The target is an Arf-GAP domain-containing protein from Protostomia.

Target sequence: MAAREKTRDELDMQTLRELASLPANKFCFDCGQRGTTYVNVTIGAFVCSACGGLLRGLNPPHRVKSLTVCSFTEVEMDRIKSRGNENNSTVPGQSTNAPQTNTKNPFL

Starting nanobody, numbered sequentially along the chain: EVQLVESGGGLVQAGGSLRLSCVASGIPVERSALAWYRQPPGNERDWVATIFRRTISLADSVKGRFTVSRDNAKNTLYLQMNSLEPEDTATYYCWDKLRKIWGQGTLVTVSS

Structure prediction before any mutation:
Amino acid sequence: MAAREKTRDELDMQTLRELASLPANKFCFDCGQRGTTYVNVTIGAFVCSACGGLLRGLNPPHRVKSLTVCSFTEVEMDRIKSRGNENNSTVPGQSTNAPQTNTKNPFL
Amino acid sequence: EVQLVESGGGLVQAGGSLRLSCVASGIPVERSALAWYRQPPGNERDWVATIFRRTISLADSVKGRFTVSRDNAKNTLYLQMNSLEPEDTATYYCWDKLRKIWGQGTLVTVSS
Repeated sequence: MAAREKTRDELDMQTLRELASLPANKFCFDCGQRGTTYVNVTIGAFVCSACGGLLRGLNPPHRVKSLTVCSFTEVEMDRIKSRGNENNSTVPGQSTNAPQTNTKNPFL
Repeated sequence: EVQLVESGGGLVQAGGSLRLSCVASGIPVERSALAWYRQPPGNERDWVATIFRRTISLADSVKGRFTVSRDNAKNTLYLQMNSLEPEDTATYYCWDKLRKIWGQGTLVTVSS
């Protein structure tokens, strides 16, 4: 029987810190800038604050959450764990194994 | 001055393919949030696709048939349309989200 346990949010924050330390996730998915403090939870990609703001303004908008102050649903956490920046070279509904080019920085 | 000029529209038979181009001037497409919309005859303008850097979104009605790409050297956005259906008949517009600028449109007619 557990004593006081960490909340799901606390456990999720630990998981997100670990994921953010993975090499591909340290650089913004959209612009390649180092320093990813947000997640595009619509696709599970790590992004910088500037790209996060622009993504929220798209039509339809993407949902963007801060890594440090937001809570995440189970679906969002699963998406972030399974995708991240490395696996997001493929848009939803496309093959995961055939990026458009094989020579480019995944962040560019 | 930002301008968007669409081209590539025309008459195509059902099941055919067509590639639309949107040439931008005054902005680099690689840093812009650009979209394709279409307006079927007698109907409202419908969203088709958006591209922002590496993030691409497509309307459900065109997923699997349409793709979006860009050529940064030519400052051009593309819409590749495959497996065209008569319901895809519309005037297609390029849109710059940030500057709220439309192109003039290019007509696509899909015959059965």

All structures and binding effects described here are computed, and none has been measured.

The first candidate changes the binder's Arg54 to Met and Thr55 to Trp, both in CDR2, and ranks far lower than the parent sequence (the best design so far). Both original residues hydrogen-bond to target Asp30, and Arg54 also bonds to the backbone of target Phe29. The candidate cannot be placed reliably on the target, and the two effects cannot be separated.

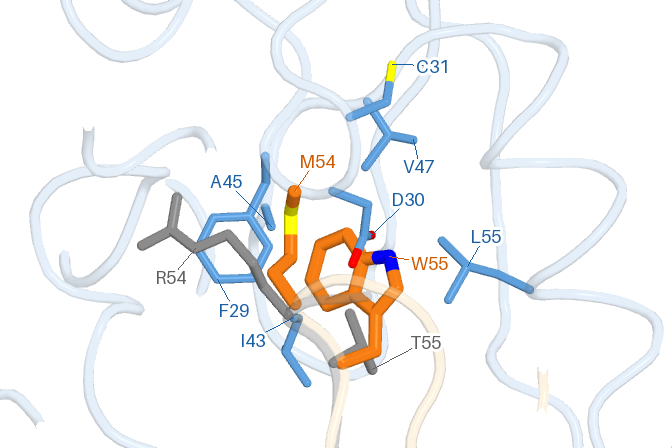
Arg54 to Met and Thr55 to Trp are overlaid on the parent pose, with old side chains gray, new ones orange, and target residues including Phe29, Asp30 and Leu55 blue. The close-ups each come from a single predicted structure, whose polar contacts are dashed; only those that persist from model to model count as bonds in the text.

Changing Phe52 to His in CDR2 is predicted to impair binding severely. Phe52 lies against target Asp30 and a nonpolar patch of Cys51, Leu54, Leu55 and Leu58. Histidine yields no dependable pose, perhaps because its smaller, more polar ring suits that patch poorly.

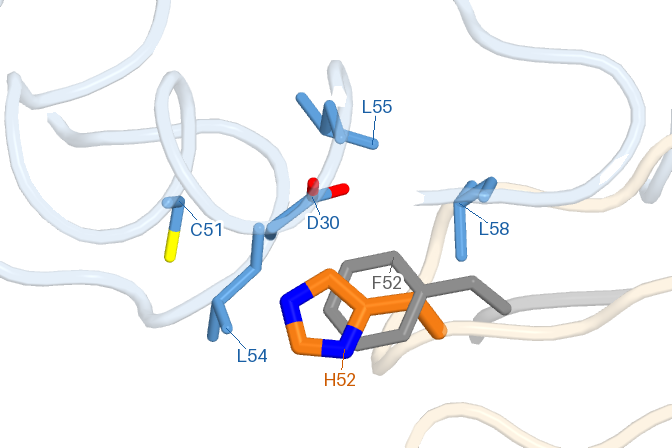
Phe52 to His is shown beside target Asp30, Cys51, Leu54, Leu55 and Leu58.

Arg53 to Tyr, also in CDR2, ranks about level with the parent sequence and is not kept. Tyrosine retains arginine's contacts with target Asp30 and Cys31 and adds Cys51, while binder Arg54 loses target Phe107. A positive charge at 53 appears dispensable.

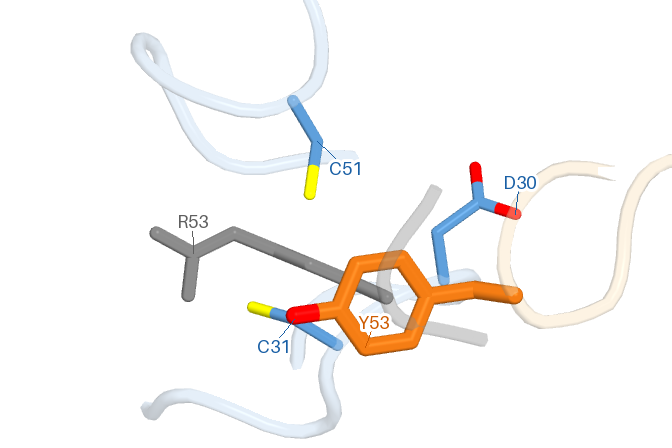
Arg53 to Tyr is shown with target Asp30, Cys31 and Cys51.

Combining Phe52 to Tyr with Arg54 to Lys is computed to be highly unfavorable. No trustworthy pose remains to show how either meets the target. Tyrosine adds a hydroxyl near the nonpolar patch, while lysine keeps the charge beside target Phe29 and Phe107 but lacks arginine's flat guanidinium group.

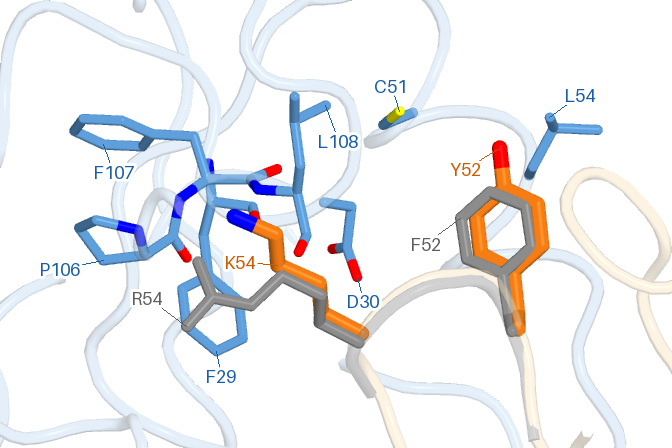
Phe52 to Tyr and Arg54 to Lys are overlaid on the parent pose near target Phe29, Asp30, Leu54 and Phe107.

With Arg54 to Gly and Thr55 to Ala, the candidate scores far below the parent sequence. The pair removes side-chain atoms that meet target Phe29, Phe107, Leu55 and His62, and the binder's placement becomes uncertain. Glycine may also loosen the backbone that bonds to target Asp30.

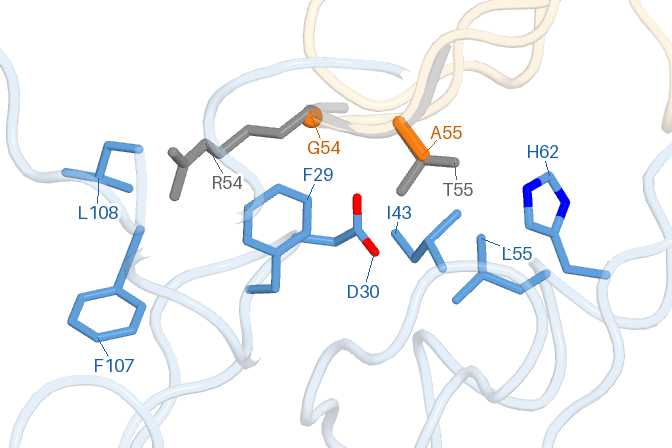
Arg54 to Gly and Thr55 to Ala are overlaid on the parent pose near target Phe29, Asp30 and His62.

Thr55 to Phe is predicted to destabilize the complex greatly. Threonine hydrogen-bonds to target Asp30 while fitting against Leu55 and His62. Phenylalanine gives no credible pose, plausibly because it is much bulkier and has no hydroxyl.

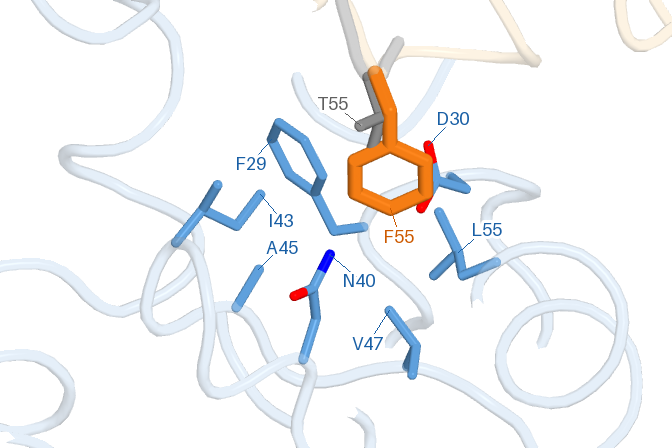
Thr55 to Phe is overlaid on the parent pose among target Asp30, Ile43 and Leu55.

The replacement of Phe52 to Arg ranks much lower. A flexible, charged chain takes the place of the ring on the target's nonpolar patch, and no reliable arrangement emerges. Burying that charge probably costs more than nearby target Asp30 can repay.

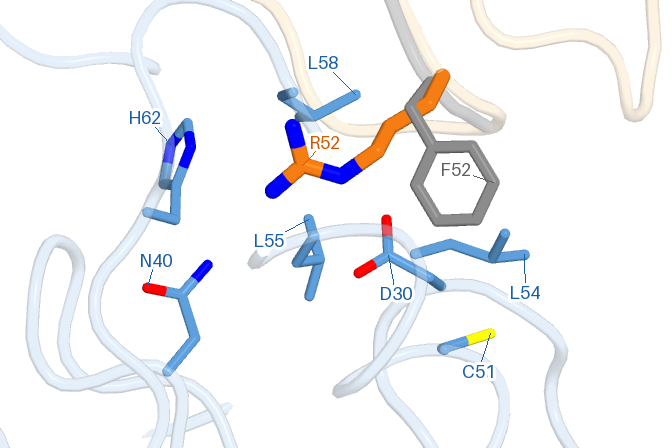
Phe52 to Arg is overlaid on the parent pose near target Asp30, Leu54 and Leu55.

Arg53 to Asn is computed to be strongly unfavorable. Arginine rests against target Asp30 and Cys31, whereas asparagine leaves the complex poorly defined. Since uncharged tyrosine is tolerated, lost size is a likelier cause than lost charge.

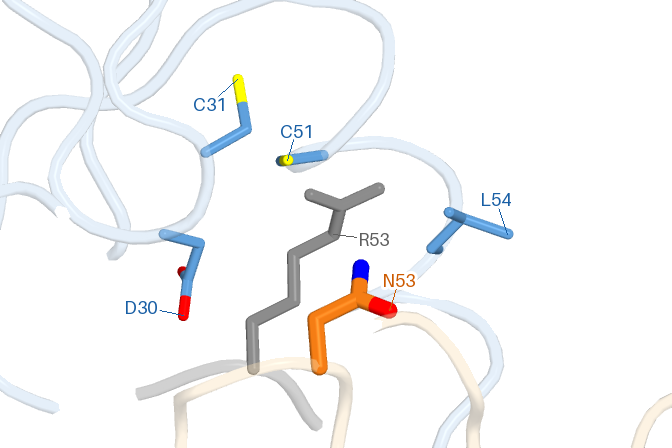
Arg53 to Asn is overlaid on the parent pose beside target Asp30 and Cys31.

Together, Thr50 to Glu and Arg54 to Tyr score far below the parent sequence. Thr50, in CDR2, touches target Leu58 and bonds to the Asn59 backbone, and Arg54 engages target Phe29 and Asp30. With no convincing pose for the candidate, either replacement could be responsible.

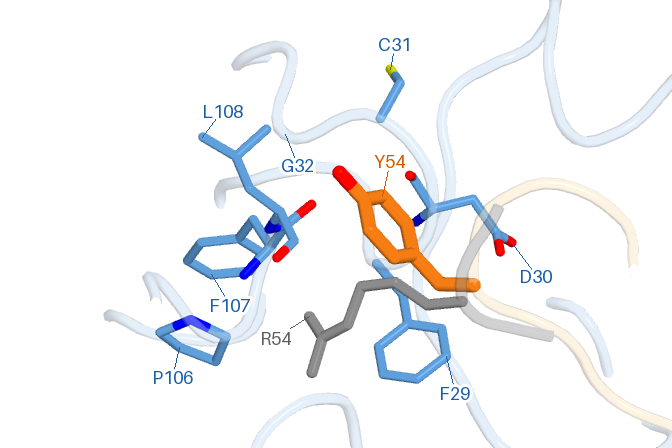
Arg54 to Tyr is overlaid on the parent pose near target Phe29, Asp30 and Phe107.

Thr50 to Arg is predicted to impair binding sharply. The binder no longer has a dependable placement, which suggests that the space by target Leu58 and Asn59 suits compact threonine better than a long, charged chain.

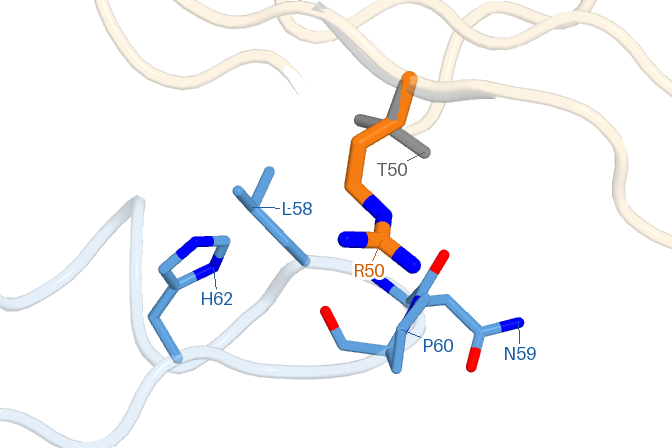
Thr50 to Arg is overlaid on the parent pose near target Leu58, Asn59 and Pro60.

On its own, Phe52 to Tyr ranks higher, and this candidate becomes the parent sequence. The ring still meets target Asp30, Cys51, Leu54 and Leu55, but no longer Leu58. No new hydrogen bond appears at this position, so its contacts do not explain the gain. The result does implicate Lys54 in the earlier pairing with Tyr52.

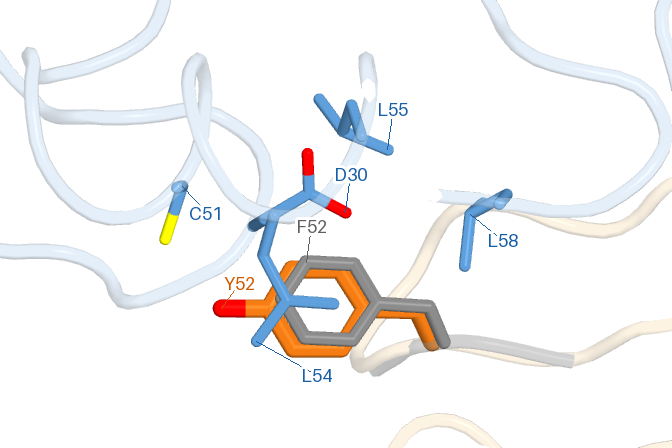
Phe52 to Tyr is shown with target Asp30, Cys51, Leu54, Leu55 and Leu58.

Changing the binder's Tyr52 to Trp and its Leu58 to Tyr leaves the ranking essentially unchanged, and neither is kept. Tryptophan touches the same target residues as tyrosine, suggesting room for a larger ring. Binder position 58, in CDR2, makes no lasting target contact with either side chain.

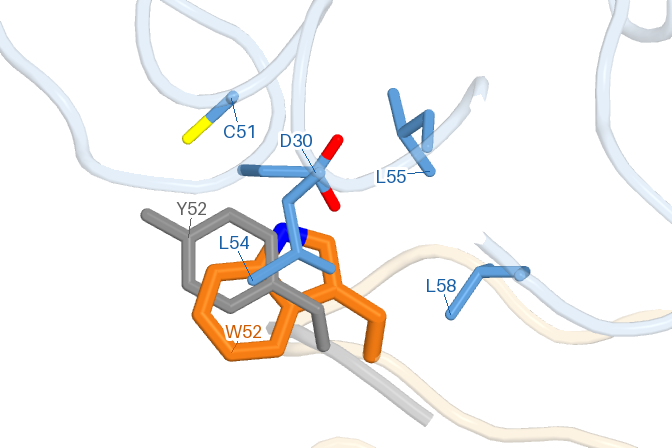
Tyr52 to Trp is shown against target Asp30, Cys51, Leu54 and Leu55.

Arg54 to Phe is predicted to destabilize the complex severely. Arginine both lies against target Phe29 and bonds to its backbone, while phenylalanine produces no reliable pose. A nonpolar ring apparently cannot supply that mix of packing and hydrogen bonding.

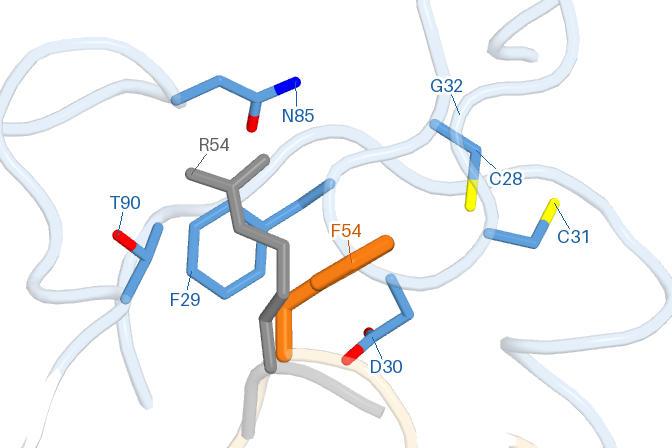
Arg54 to Phe is overlaid on the parent pose near target Phe29 and Asp30.

A candidate carrying Tyr52 to Phe and Arg53 to Ile ranks lower. In a shifted pose, Phe52 regains target Leu58, Ile53 keeps target Asp30 but loses Cys31, and binder Thr55 picks up target Ile43. Because the pair undoes an earlier gain, isoleucine's share of the decline is unclear.

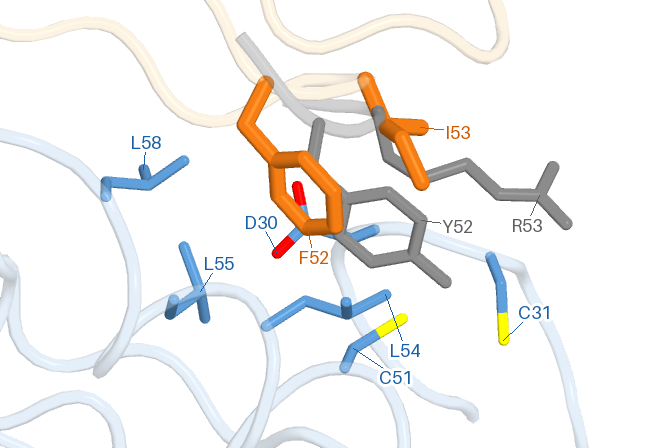
Tyr52 to Phe and Arg53 to Ile are shown with target Asp30, Cys31 and Leu58.

Ser32 to Ala in CDR1, made with Ser57 to Leu in CDR2, is computed to be unfavorable. Position 32 has no persistent target contact before or after. Leu57 touches target His62 but gives up serine's hydrogen bond to it, a possible cause of the drop. The binder also moves, bringing its Lys97 against target Gly57.

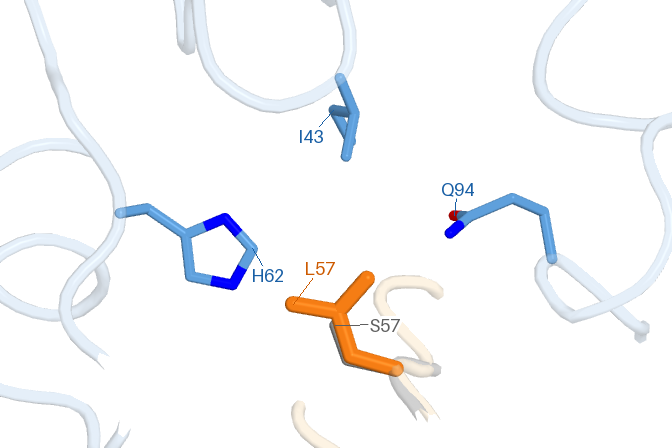
Ser57 to Leu is shown near target Ile43, His62 and Gln94, with the parent overlaid on the new pose.

Ser57 to Asp, together with Lys97 to Tyr in CDR3, is predicted to improve binding, and both are carried forward. Asp57 keeps the hydrogen bond to target His62, a natural partner for a carboxylate, and adds contact with Pro60. Where Lys97 bonds to the backbone of target Gly57, Tyr97 lies along target Leu58 and Asn59 and bonds to the latter's backbone. As the pose adjusts, binder Thr50 also bonds to that backbone, and Thr55 loses target His62. Broader coverage of this target loop may explain the gain, but neither replacement can be credited alone.

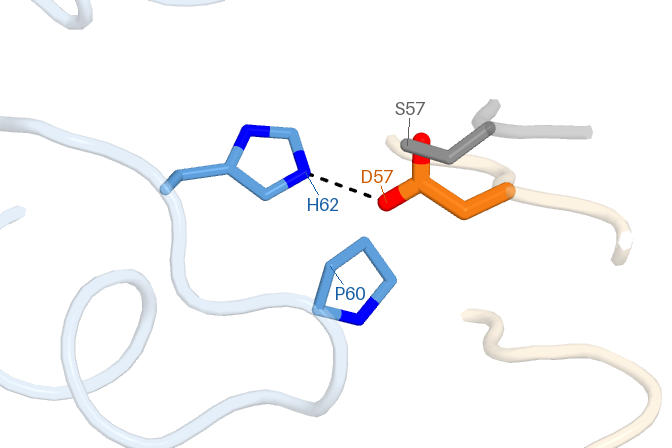
Ser57 to Asp is shown beside target Pro60 and His62.

Tyr52 to Lys scores far below the new parent sequence. It removes the ring from target Cys51, Leu54 and Leu55 and leaves no credible pose. As with arginine, a charged chain seems ill suited to this patch.

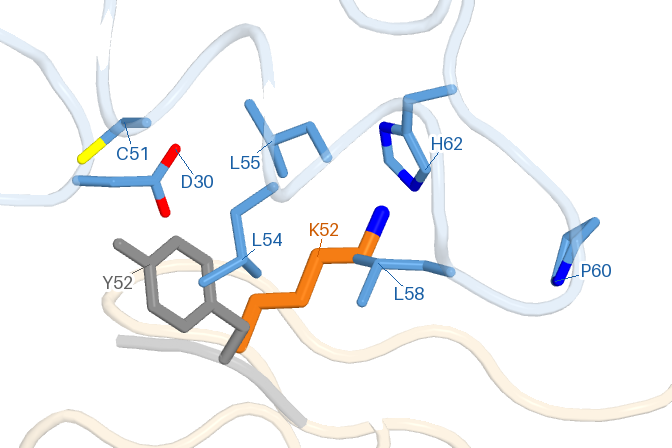
Tyr52 to Lys is overlaid on the parent pose near target Cys51, Leu54 and Leu55.

Made singly, Arg54 to Tyr ranks much lower. Arginine's contacts with target Phe29, Asp30, Pro106 and Phe107 give way to contacts with Val91 and Pro92 as the binder shifts. Binder Tyr52 loses target Cys51, Arg53 loses target Cys31, and Thr55 loses its backbone bond to target Asp30. Arg54 therefore seems to help position its CDR2 neighbors.

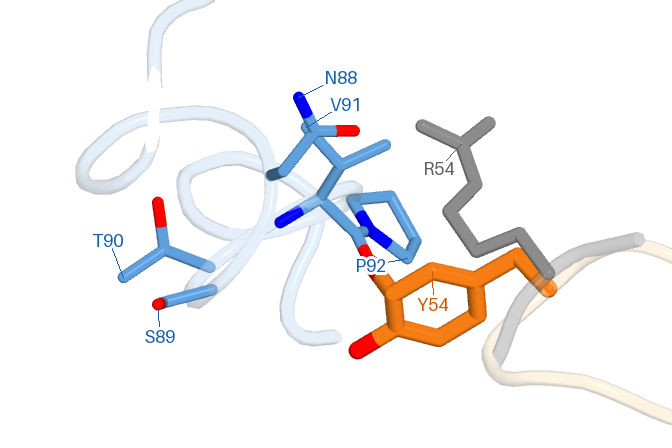
Arg54 to Tyr is shown near target Val91 and Pro92, with the parent overlaid on the new pose.

Arg53 to Phe is predicted to stabilize the complex and is kept. The pose moves, but phenylalanine touches target Asp30 and Cys31 just as arginine does, so the contacts alone do not account for the gain. A broad ring may suit this surface, although tyrosine only ties with arginine in the starting sequence.

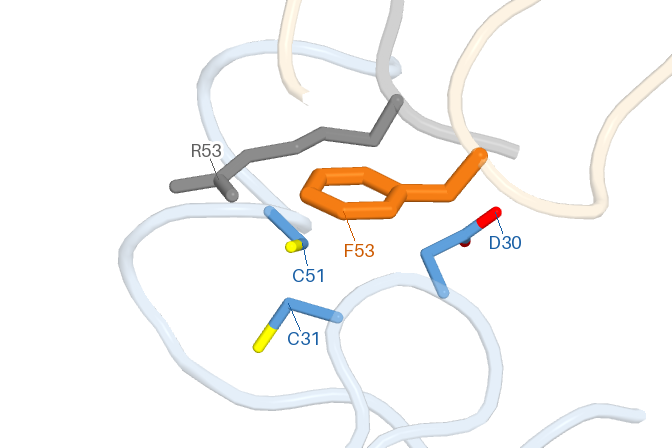
Arg53 to Phe is shown with target Asp30, Cys31 and Cys51.

The best design combines Phe52 to Tyr, Arg53 to Phe, Ser57 to Asp and Lys97 to Tyr. It ranks far higher than the start, and its interface is predicted with moderate confidence.

Final sequence: EVQLVESGGGLVQAGGSLRLSCVASGIPVERSALAWYRQPPGNERDWVATIYFRTIDLADSVKGRFTVSRDNAKNTLYLQMNSLEPEDTATYYCWDYLRKIWGQGTLVTVSS

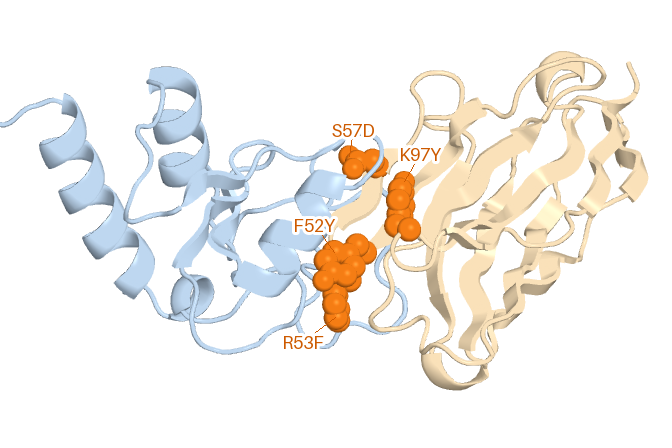
The whole final complex shows the target in pale blue and the binder in pale orange, with side chains that differ from the start as orange spheres.

The predictions favor a binder whose CDR2 gathers around target Asp30 and the neighboring nonpolar patch. Binder position 52 does best with a large, uncharged aromatic side chain, tyrosine or possibly tryptophan. Position 53 favors a large side chain against target Asp30 and Cys31, with phenylalanine ahead of arginine. Thr50, Arg54 and Thr55 are best retained, since every candidate that alters one ranks far lower, although several of those carry paired replacements.

Along the target loop from Leu58 to His62, the modelled interface uses hydrogen bonds from binder framework residues Tyr37 and Trp47 to target Asn59. There the predictions favor the binder pair of Asp57, a short hydrogen-bonding residue, and Tyr97, a ring that both packs and bonds. They argue against histidine or a positive charge at 52, asparagine at 53, long charged chains at 50, bulky rings at 55, and even lysine in place of Arg54.